Interface swaps in a minibinder against SarZ

The binder covers a mostly helical surface of the HTH-type transcriptional regulator SarZ, where lysines and arginines lie among small hydroxyl-bearing residues and hydrophobic patches, beside a loop carrying an aspartate.

Target sequence: MKDETSIKASAPELDDLLCFSLYSTSLAMNKLYRKLLKPLDITYSQYLVLVTLWEQDEQAVNAIGERLYLDSATLTPLLKRMEASDLVTRKRALQDERSVIVSLTQNAKEMEAKVASIMEKAKCAANMDMTEFKETKDKLEKLRDNLLKNM

Starting binder, 91 residues: SREERDRRALADLLSDLGDPRAVDIAFETVQAARRLSPSEIRARLRRVAVDQGAPRASEILSAARVMLEADDDDPDEILQVFQEVIDELEQ

Folding the sequences together gives this model.
């Protein structure tokens, strides 16, 4: 008995590509956060740096990069823009002049309270209960870790 | 003007290069990215990479990406193209 559904095995369709699902979801997420972050006048990339520093202030640039999956060439101009906007300061470490420590300004510390509602608005837009949210997050993190491990 | 602000910001972002041509290239790249399709921009970014070499192109394109991410014009598809080329250059 022949399986008629195997006729398409030679060429993938866009809707079958996991990589496209991730790509288009990332575009949608960026668009959502651009709208949500506009009142604060920060970009999504700046928001992620701020979240990292709100977890633990005074981090080296390379530690921030490891946390965010960004290299220093990408991160350096981002941090310079944030410094110009009075969100962070950058200082060379006392014991290693090649190491740059990034610290929150007072403006950035005060902003943490303002972003609490953004997290809730993003959850509402995703239309997920806490179970769906956790399952989706865990599956995405596992996929990311598997992809990075098998490179 | 927007152009004057963009040039000043790029000059600050690229100050470590000490090369005003890098600022001009980054500025022209930002302007093109606001008008052209993702495929047209990819071709332009690859030309910058060939002309400038990988380390220098990576810095120029990363600065341009920072400028574009701050835009109100919703540049997210273009930002992905920039990130793809930057990632290739840093291999």
């Amino acid at each position: 008995m022949k399986d008629e559904t195997s006729i398409k095995a030679s060429a993938p369709e866009l809707d079958d590509l996991l990589c496209f699902s991730l790509y288009s979801t990332s575009l949608a997420m960026n668009k959502l956060y651009r709208k949500l972050l506009k009142p604060l006048d920060i970009t999504y990339s700046q928001y992620l740096v701020l979240v990292t520093l709100w977890e633990q202030d005074e981090q080296a640039v390379n530690a921030i990069g490891e946390r965010l999956y960004l290299d220093s060439a990408t991160l350096t101009p981002l941090l310079k823009r944030m410094e110009a906007s009075d969100l962070v300061t950058r200082k060379r470490a006392l014991q290693d002049e090649r190491s740059v420590i990034v610290s929150l300004t007072q403006n950035a510390k005060e902003m943490e309270a303002k972003v609490a509602s953004i997290m809730e608005k993003a959850k509402c837009a995703a239309n997920m209960d806490m179970t769906e949210f956790k399952e989706t997050k865990d599956k995405l993190e596992k996929l990311r870790d598997n992809l990075l491990k098998n490179m | 003007s927007r152009e004057e602000r963009d040039r000043r910001a790029l000059a600050d972002l690229l100050s470590d290069l000490g090369d005003p041509r890098a600022v001009d290239i980054a500025f022209e790249t930002v302007q093109a990215a606001r008008r052209l399709s993702p495929s047209e921009i990819r071709a332009r970014l690859r030309r910058v990479a060939v002309d400038q070499g990988a380390p220098r192109a990576s810095e120029i394109l990363s600065a341009a990406r920072v400028m574009l991410e701050a835009d109100d014009d919703d540049p997210d598809e273009i930002l992905q193209v920039f990130q793809e080329v930057i990632d290739e250059l840093e291999q």

All structures and binding outcomes here come from computed predictions of the interface, and none has been checked by experiment.

At the start, the binder's helix 1 meets target K80 and R81, and its helix 4 runs from target A73 and P77 to T43 and S45. An acidic binder loop faces target K31, R34 and K38, and helix 5 passes target L27 and Y23 on its way to target D71. Each candidate is made from the best design so far, the incumbent.

Candidate 1. After V to L at position 66, the predicted affinity for the target is much lower. In helix 4, binder V66 nestles against target P77, L78 and R81, whereas the leucine variant has no reliable placement. The site may lack room for a side chain longer than valine. The starting design remains the incumbent.

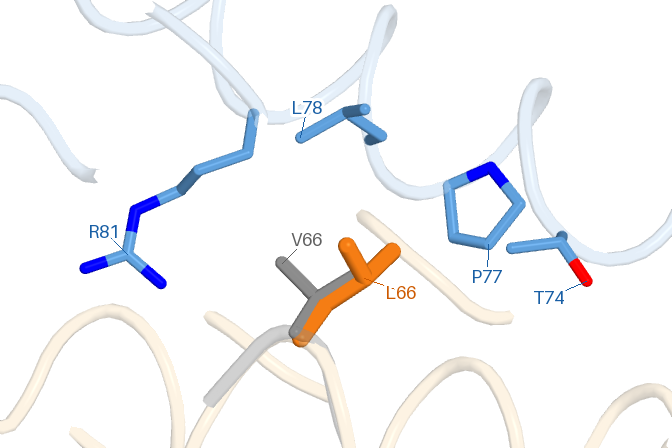
V to L at position 66, laid onto the incumbent's pose, with the old side chain gray, the new one orange and target T74, P77, L78 and R81 blue. These views use one predicted model apiece and draw its polar contacts as dashes; a bond that most other predictions lack is treated as absent in the text.

Candidate 2. With E to N at position 69 and D to Y at position 76, the variant is predicted to bind far less strongly than the incumbent. Binder E69, in helix 4, hydrogen-bonds to target S45, and binder D76, in helix 5, forms a salt bridge with target R34. With both carboxylates gone, no dependable complex emerges. Either loss could be responsible, and neither swap is kept.

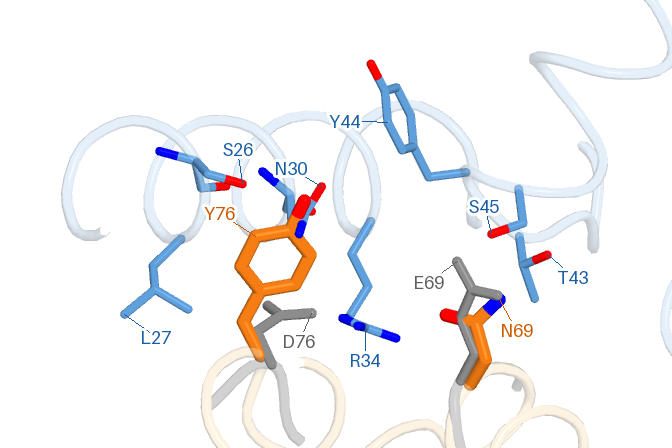
E to N at position 69 and D to Y at position 76, overlaid on the incumbent's pose near target N30, R34, T43 and S45.

Candidate 3. If E to Y at position 69 and D to Q at position 74 go ahead, the incumbent is expected to remain much the better binder. Binder loop residue D74 pairs with target K31 and R34, salt bridges that neutral glutamine cannot make. Tyrosine, meanwhile, may be too bulky beside target T43 and S45. The variant's position is too uncertain to check either idea.

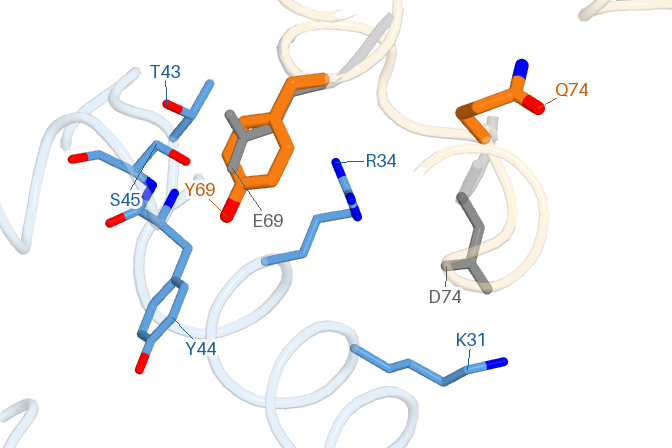
E to Y at position 69 and D to Q at position 74, overlaid on the incumbent's pose near target K31, R34, T43 and S45.

Candidate 4. Compared with the incumbent, the binder carrying V to M at position 66 and D to E at position 76 shows a large predicted loss of affinity. Methionine keeps the hydrophobic character facing target P77 and L78, and glutamate keeps the charge facing target R34, yet no convincing binding mode appears. Both side chains are longer, so fit may be the problem at either site.

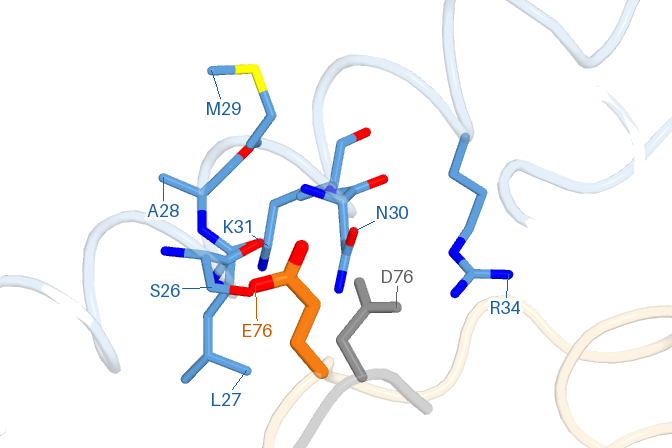
D to E at position 76, overlaid on the incumbent's pose near target L27, N30, K31 and R34.

Candidate 5. The modelled complex with E to Q at position 69 is likely far looser than the incumbent's. Binder E69 rests against target T43 and hydrogen-bonds to both the side chain and backbone of target S45. Glutamine has nearly the same shape, but this variant cannot be placed reliably. The lone swap suggests that the site needs a carboxylate, with both oxygens able to accept hydrogen bonds.

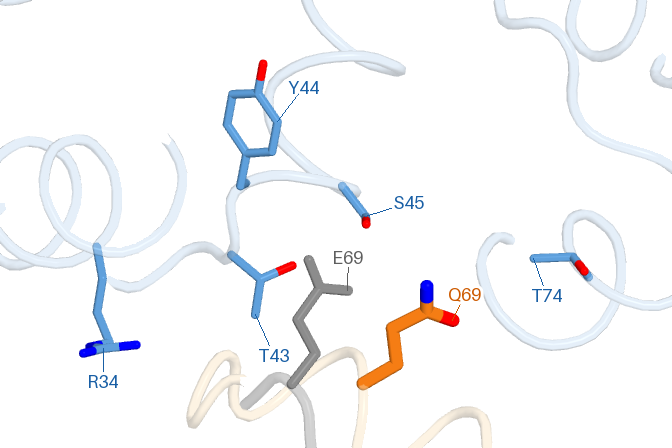
E to Q at position 69, with target R34, T43, Y44 and S45.

Candidate 6. The variant with E to D at position 77 behaves in the prediction as a severely compromised binder. Binder E77, in helix 5, lies against target L27, and the shorter aspartate leaves the binding mode unresolved. Reduced reach may matter, but this modest contact does not explain so large a drop. The starting design stands.

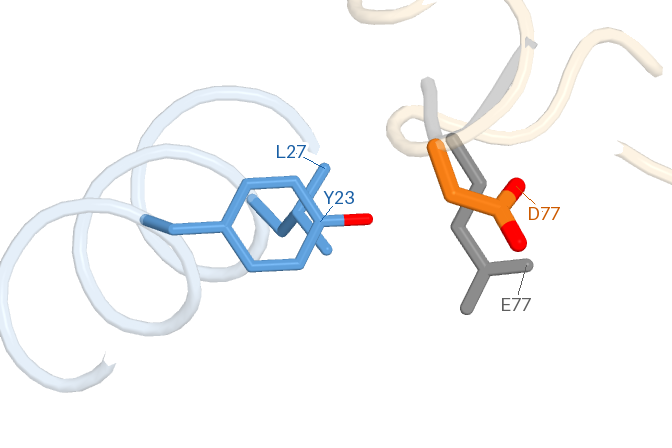
E to D at position 77, overlaid on the incumbent's pose near target Y23 and L27.

Candidate 7. After E to Q at position 90, the computed affinity is much higher. Binder E90, at the end of helix 5, holds a negative charge close to target D71. Glutamine still rests on that aspartate and adds a hydrogen bond to target T74. Relief of repulsion and the new bond probably outweigh the contacts lost between binder S62 and target A73, and binder E77 and target L27. Binder D87 also no longer sits close to target D71. This candidate becomes the incumbent.

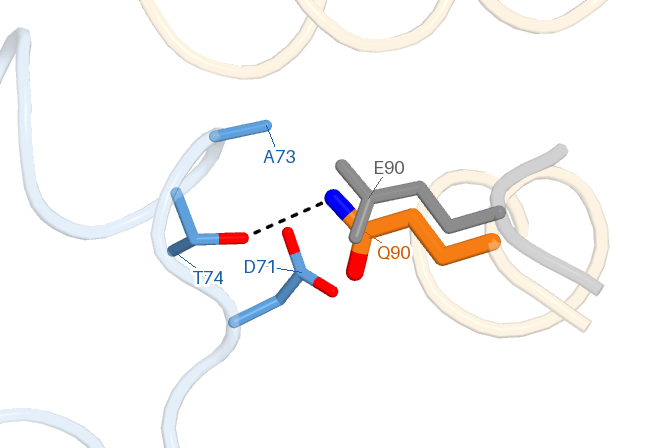
E to Q at position 90, with target D71, A73 and T74.

Candidate 8. With D to L at position 72 and Q to N at position 90, the variant is predicted to bind less strongly than the incumbent. Binder loop residue D72 only grazes target R34, and leucine finds no lasting partner. Binder N90 hydrogen-bonds to target D71 but loses target T74, perhaps through shorter reach. The backbone bond from binder E69 to target R34 also disappears. Both swaps are dropped.

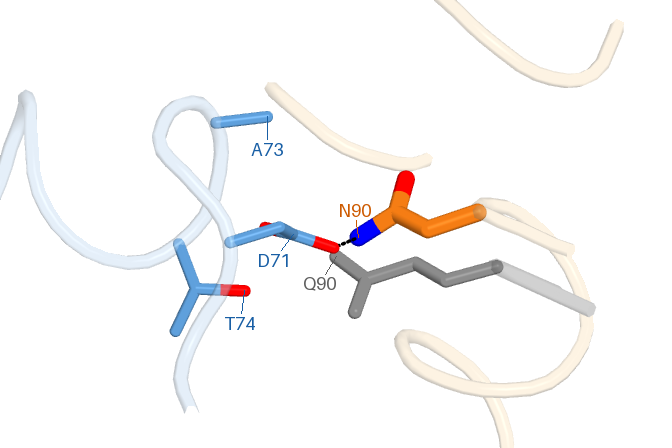
Q to N at position 90, with target D71, A73 and T74.

Candidate 9. If R to F at position 65 and Q to M at position 80 go ahead, the incumbent is predicted to be outperformed. Binder position 65, in helix 4, only brushes target S45 with either side chain. In helix 5, methionine keeps glutamine's contact with target Y23 and trades a hydrogen bond to target S26 for packing against target L27. Binder E69 also gains a hydrogen bond to target T43. Either gain may help, though neither swap is tested alone. Both enter the new incumbent.

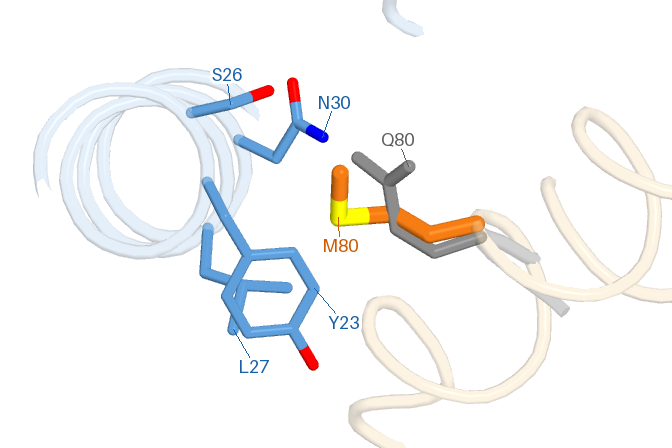
Q to M at position 80, with target Y23, S26, L27 and N30.

Candidate 10. Compared with the incumbent, the binder carrying D to V at position 12 and E to R at position 77 shows essentially no change in predicted affinity. Binder position 12, in helix 1, stays at the fringe of target K80. Binder R77 leans on target L27, as glutamate does in this incumbent, suggesting that a long, flexible chain matters more here than charge. The incumbent is retained.

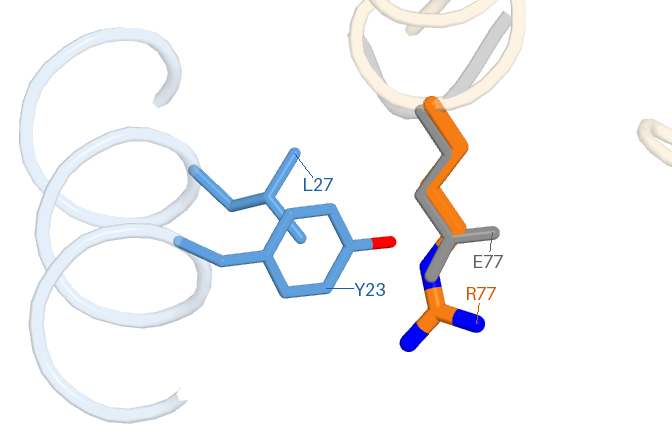
E to R at position 77, with target Y23 and L27.

Candidate 11. The modelled complex with E to Y at position 77 and Q to K at position 90 is likely much looser than the incumbent's. A rigid ring replaces the flexible chain on target L27, and lysine replaces the amide bonded to target T74. Lysine might in principle attract target D71, but no trustworthy arrangement is found, and the effects of the two swaps cannot be separated.

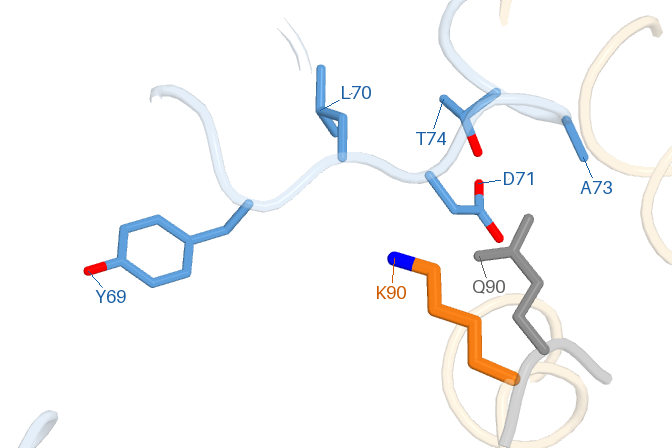
Q to K at position 90, with target Y69, L70, D71 and T74.

Candidate 12. The variant with S to D at position 62 and D to R at position 72 is computed to be a much weaker binder. Binder S62, in helix 4, skims target A73, T74 and P77, while binder D72 just reaches target K38. The variant has no settled position. Aspartate may be costly to bury, or arginine may repel the target lysine, but the light original contacts establish neither.

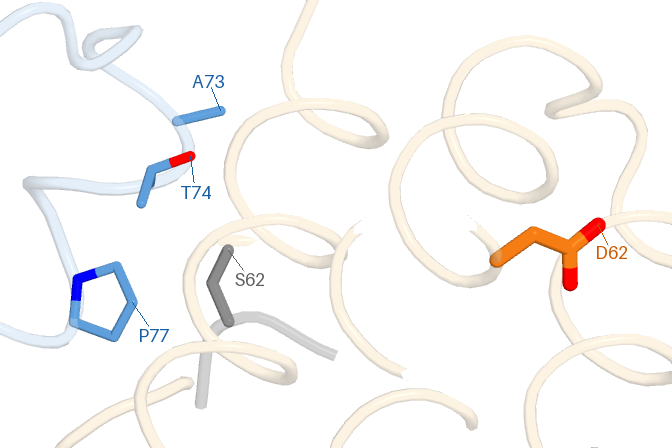
S to D at position 62, overlaid on the incumbent's pose near target A73, T74 and P77.

Candidate 13. After E to D at position 69 and D to Y at position 72, the predicted affinity is far lower. Binder D69 keeps the hydrogen bond to target T43 but loses those to target S45 and R34. Binder Y72 gains packing against target R34 and K38 and a hydrogen bond to the backbone of target I42. These additions apparently cannot make up for an acid too short to span its site.

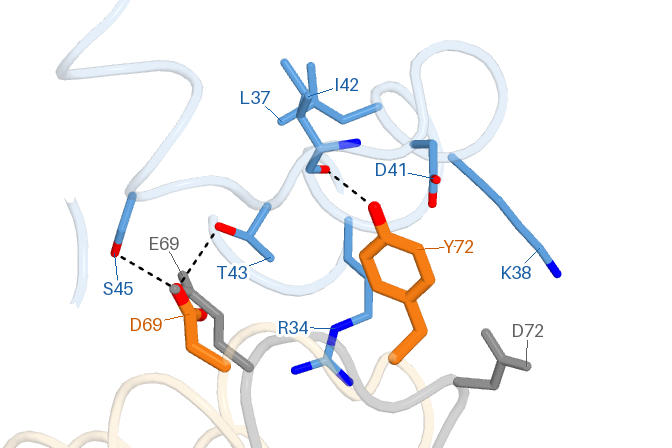
E to D at position 69 and D to Y at position 72, with target R34, K38, I42, T43 and S45.

Candidate 14. With E to S at position 69 and E to W at position 77, the variant is expected to bind much less strongly than the incumbent. Serine lacks the charge and reach that glutamate brings to target T43 and S45, and tryptophan puts a large ring beside target L27. No credible complex emerges, in keeping with the earlier replacements of binder E69, though tryptophan may contribute.

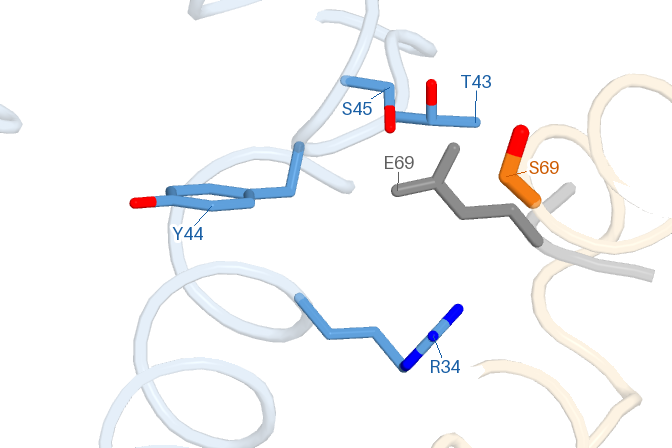
E to S at position 69, overlaid on the incumbent's pose near target R34, T43, Y44 and S45.

Candidate 15. If F to L at position 65 and Q to R at position 90 go ahead, the incumbent is predicted to stay far ahead. Binder R90 keeps the hydrogen bond to target T74 and adds a salt bridge with target D71, which looks favorable. Binder L65 loses a faint contact with target S45, and binder E69 loses its hydrogen bond to target T43. These changes do not readily explain the size of the decline.

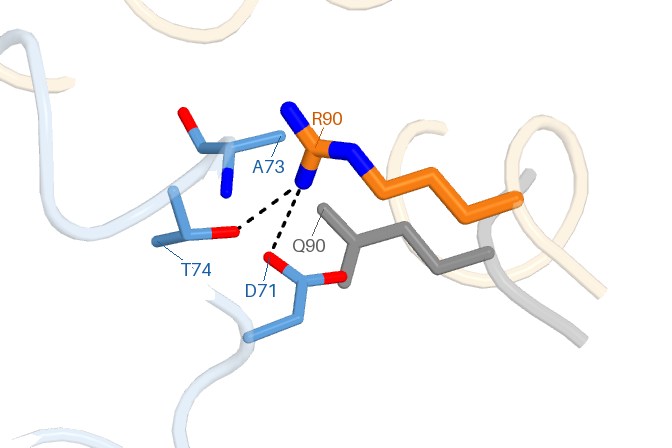
Q to R at position 90, with target D71, A73 and T74.

Candidate 16. Compared with the incumbent, the binder carrying E to S at position 69 and D to E at position 74 shows a steep loss of computed affinity. Glutamate preserves the charge with which binder D74 pairs with target K31, while serine again removes the carboxylate from target T43 and S45. The serine is the likelier cause, but the variant's placement is uncertain and neither swap is isolated.

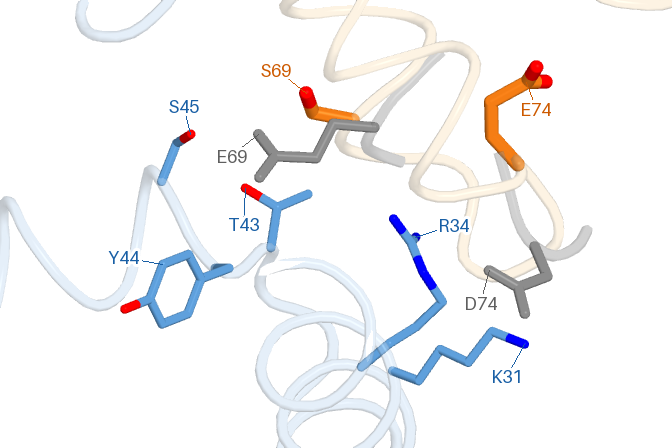
E to S at position 69 and D to E at position 74, overlaid on the incumbent's pose near target K31, R34, T43 and S45.

Candidate 17. The modelled complex with L to I at position 13 and M to D at position 80 is likely far looser than the incumbent's. In helix 1, binder I13 retains target P77 and R81 but loses target K80. Binder D80 gives up target Y23 and forms a salt bridge with target R34. Binder S58, E59 and S62 gain contacts around target T74 and P77, while binder E69 loses some of its own and binder D74 loses its salt bridge with target K31. The binder appears to shift into a poorer fit.

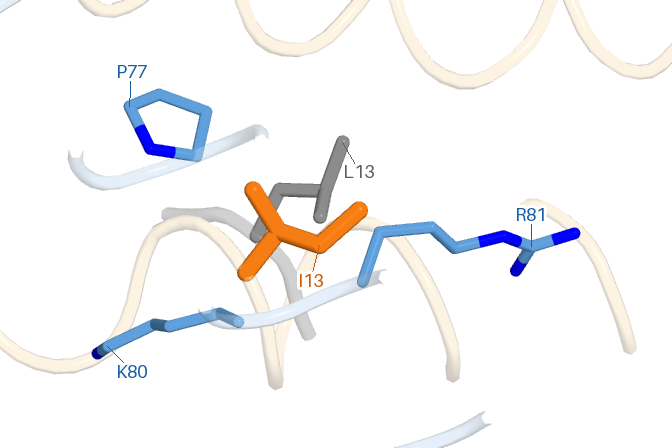
L to I at position 13, with target P77, K80 and R81.

Candidate 18. The variant with M to Q at position 80 and D to F at position 87 behaves in the prediction as an improved binder. The restored binder Q80 lies against target Y23 and L27, just as methionine does. Further along helix 5, binder D87 has no stable partner, whereas phenylalanine reaches target L148. Binder E59 and S62 also settle against target P77, and the serine bonds to the backbone of target T74. The new hydrophobic contact plausibly helps, though the swaps are not tested separately. Both are kept.

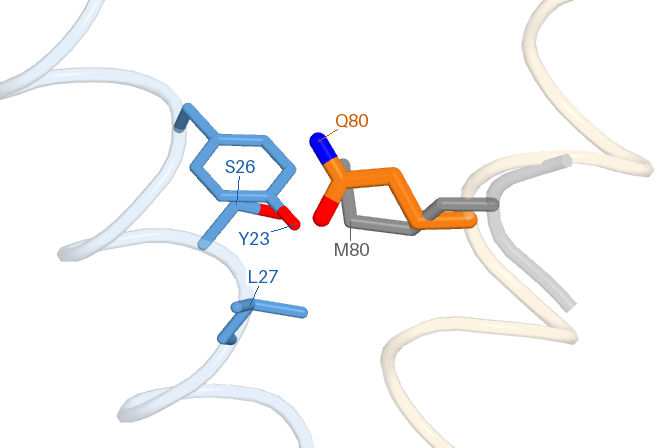
M to Q at position 80, with target Y23, S26 and L27.

Candidate 18 is the best design overall, with a confidently modelled interface and far stronger predicted binding than the start. Its net swaps are R to F at position 65, D to F at position 87 and E to Q at position 90.

Final binder: SREERDRRALADLLSDLGDPRAVDIAFETVQAARRLSPSEIRARLRRVAVDQGAPRASEILSAAFVMLEADDDDPDEILQVFQEVIFELQQ

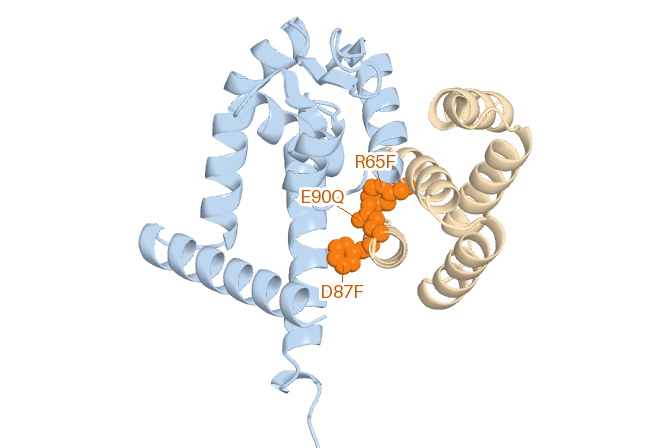
The whole final complex, with the target pale blue, the binder pale orange and the side chains that differ from the start as orange spheres.

The predictions favor a closely fitted helix 4, with glutamate at binder position 69 bonding to target T43 and S45, and compact valine at binder position 66 against target P77, L78 and R81. They also favor neutral glutamine at binder position 90, which in the final complex bonds to target T74 and the backbone of target Y69 and D71. The best design keeps binder D16, D72, D74 and D76 paired with target K80, K38, K31 and R34 respectively, and binder L13 against target P77, K80 and R81, although none of these positions is varied alone.

Along helix 5, the better-ranked designs have a long, flexible glutamate or arginine at position 77, an uncharged glutamine or methionine at position 80 over target Y23 and L27, and, in the best case, phenylalanine at position 87 against target L148. The predictions argue against replacing binder E69, enlarging binder V66, shortening binder E77 or placing an acid beside target D71. They also give no reason to prize a new salt bridge or aromatic contact when it comes with a loss of the hydrogen bonds around binder E69.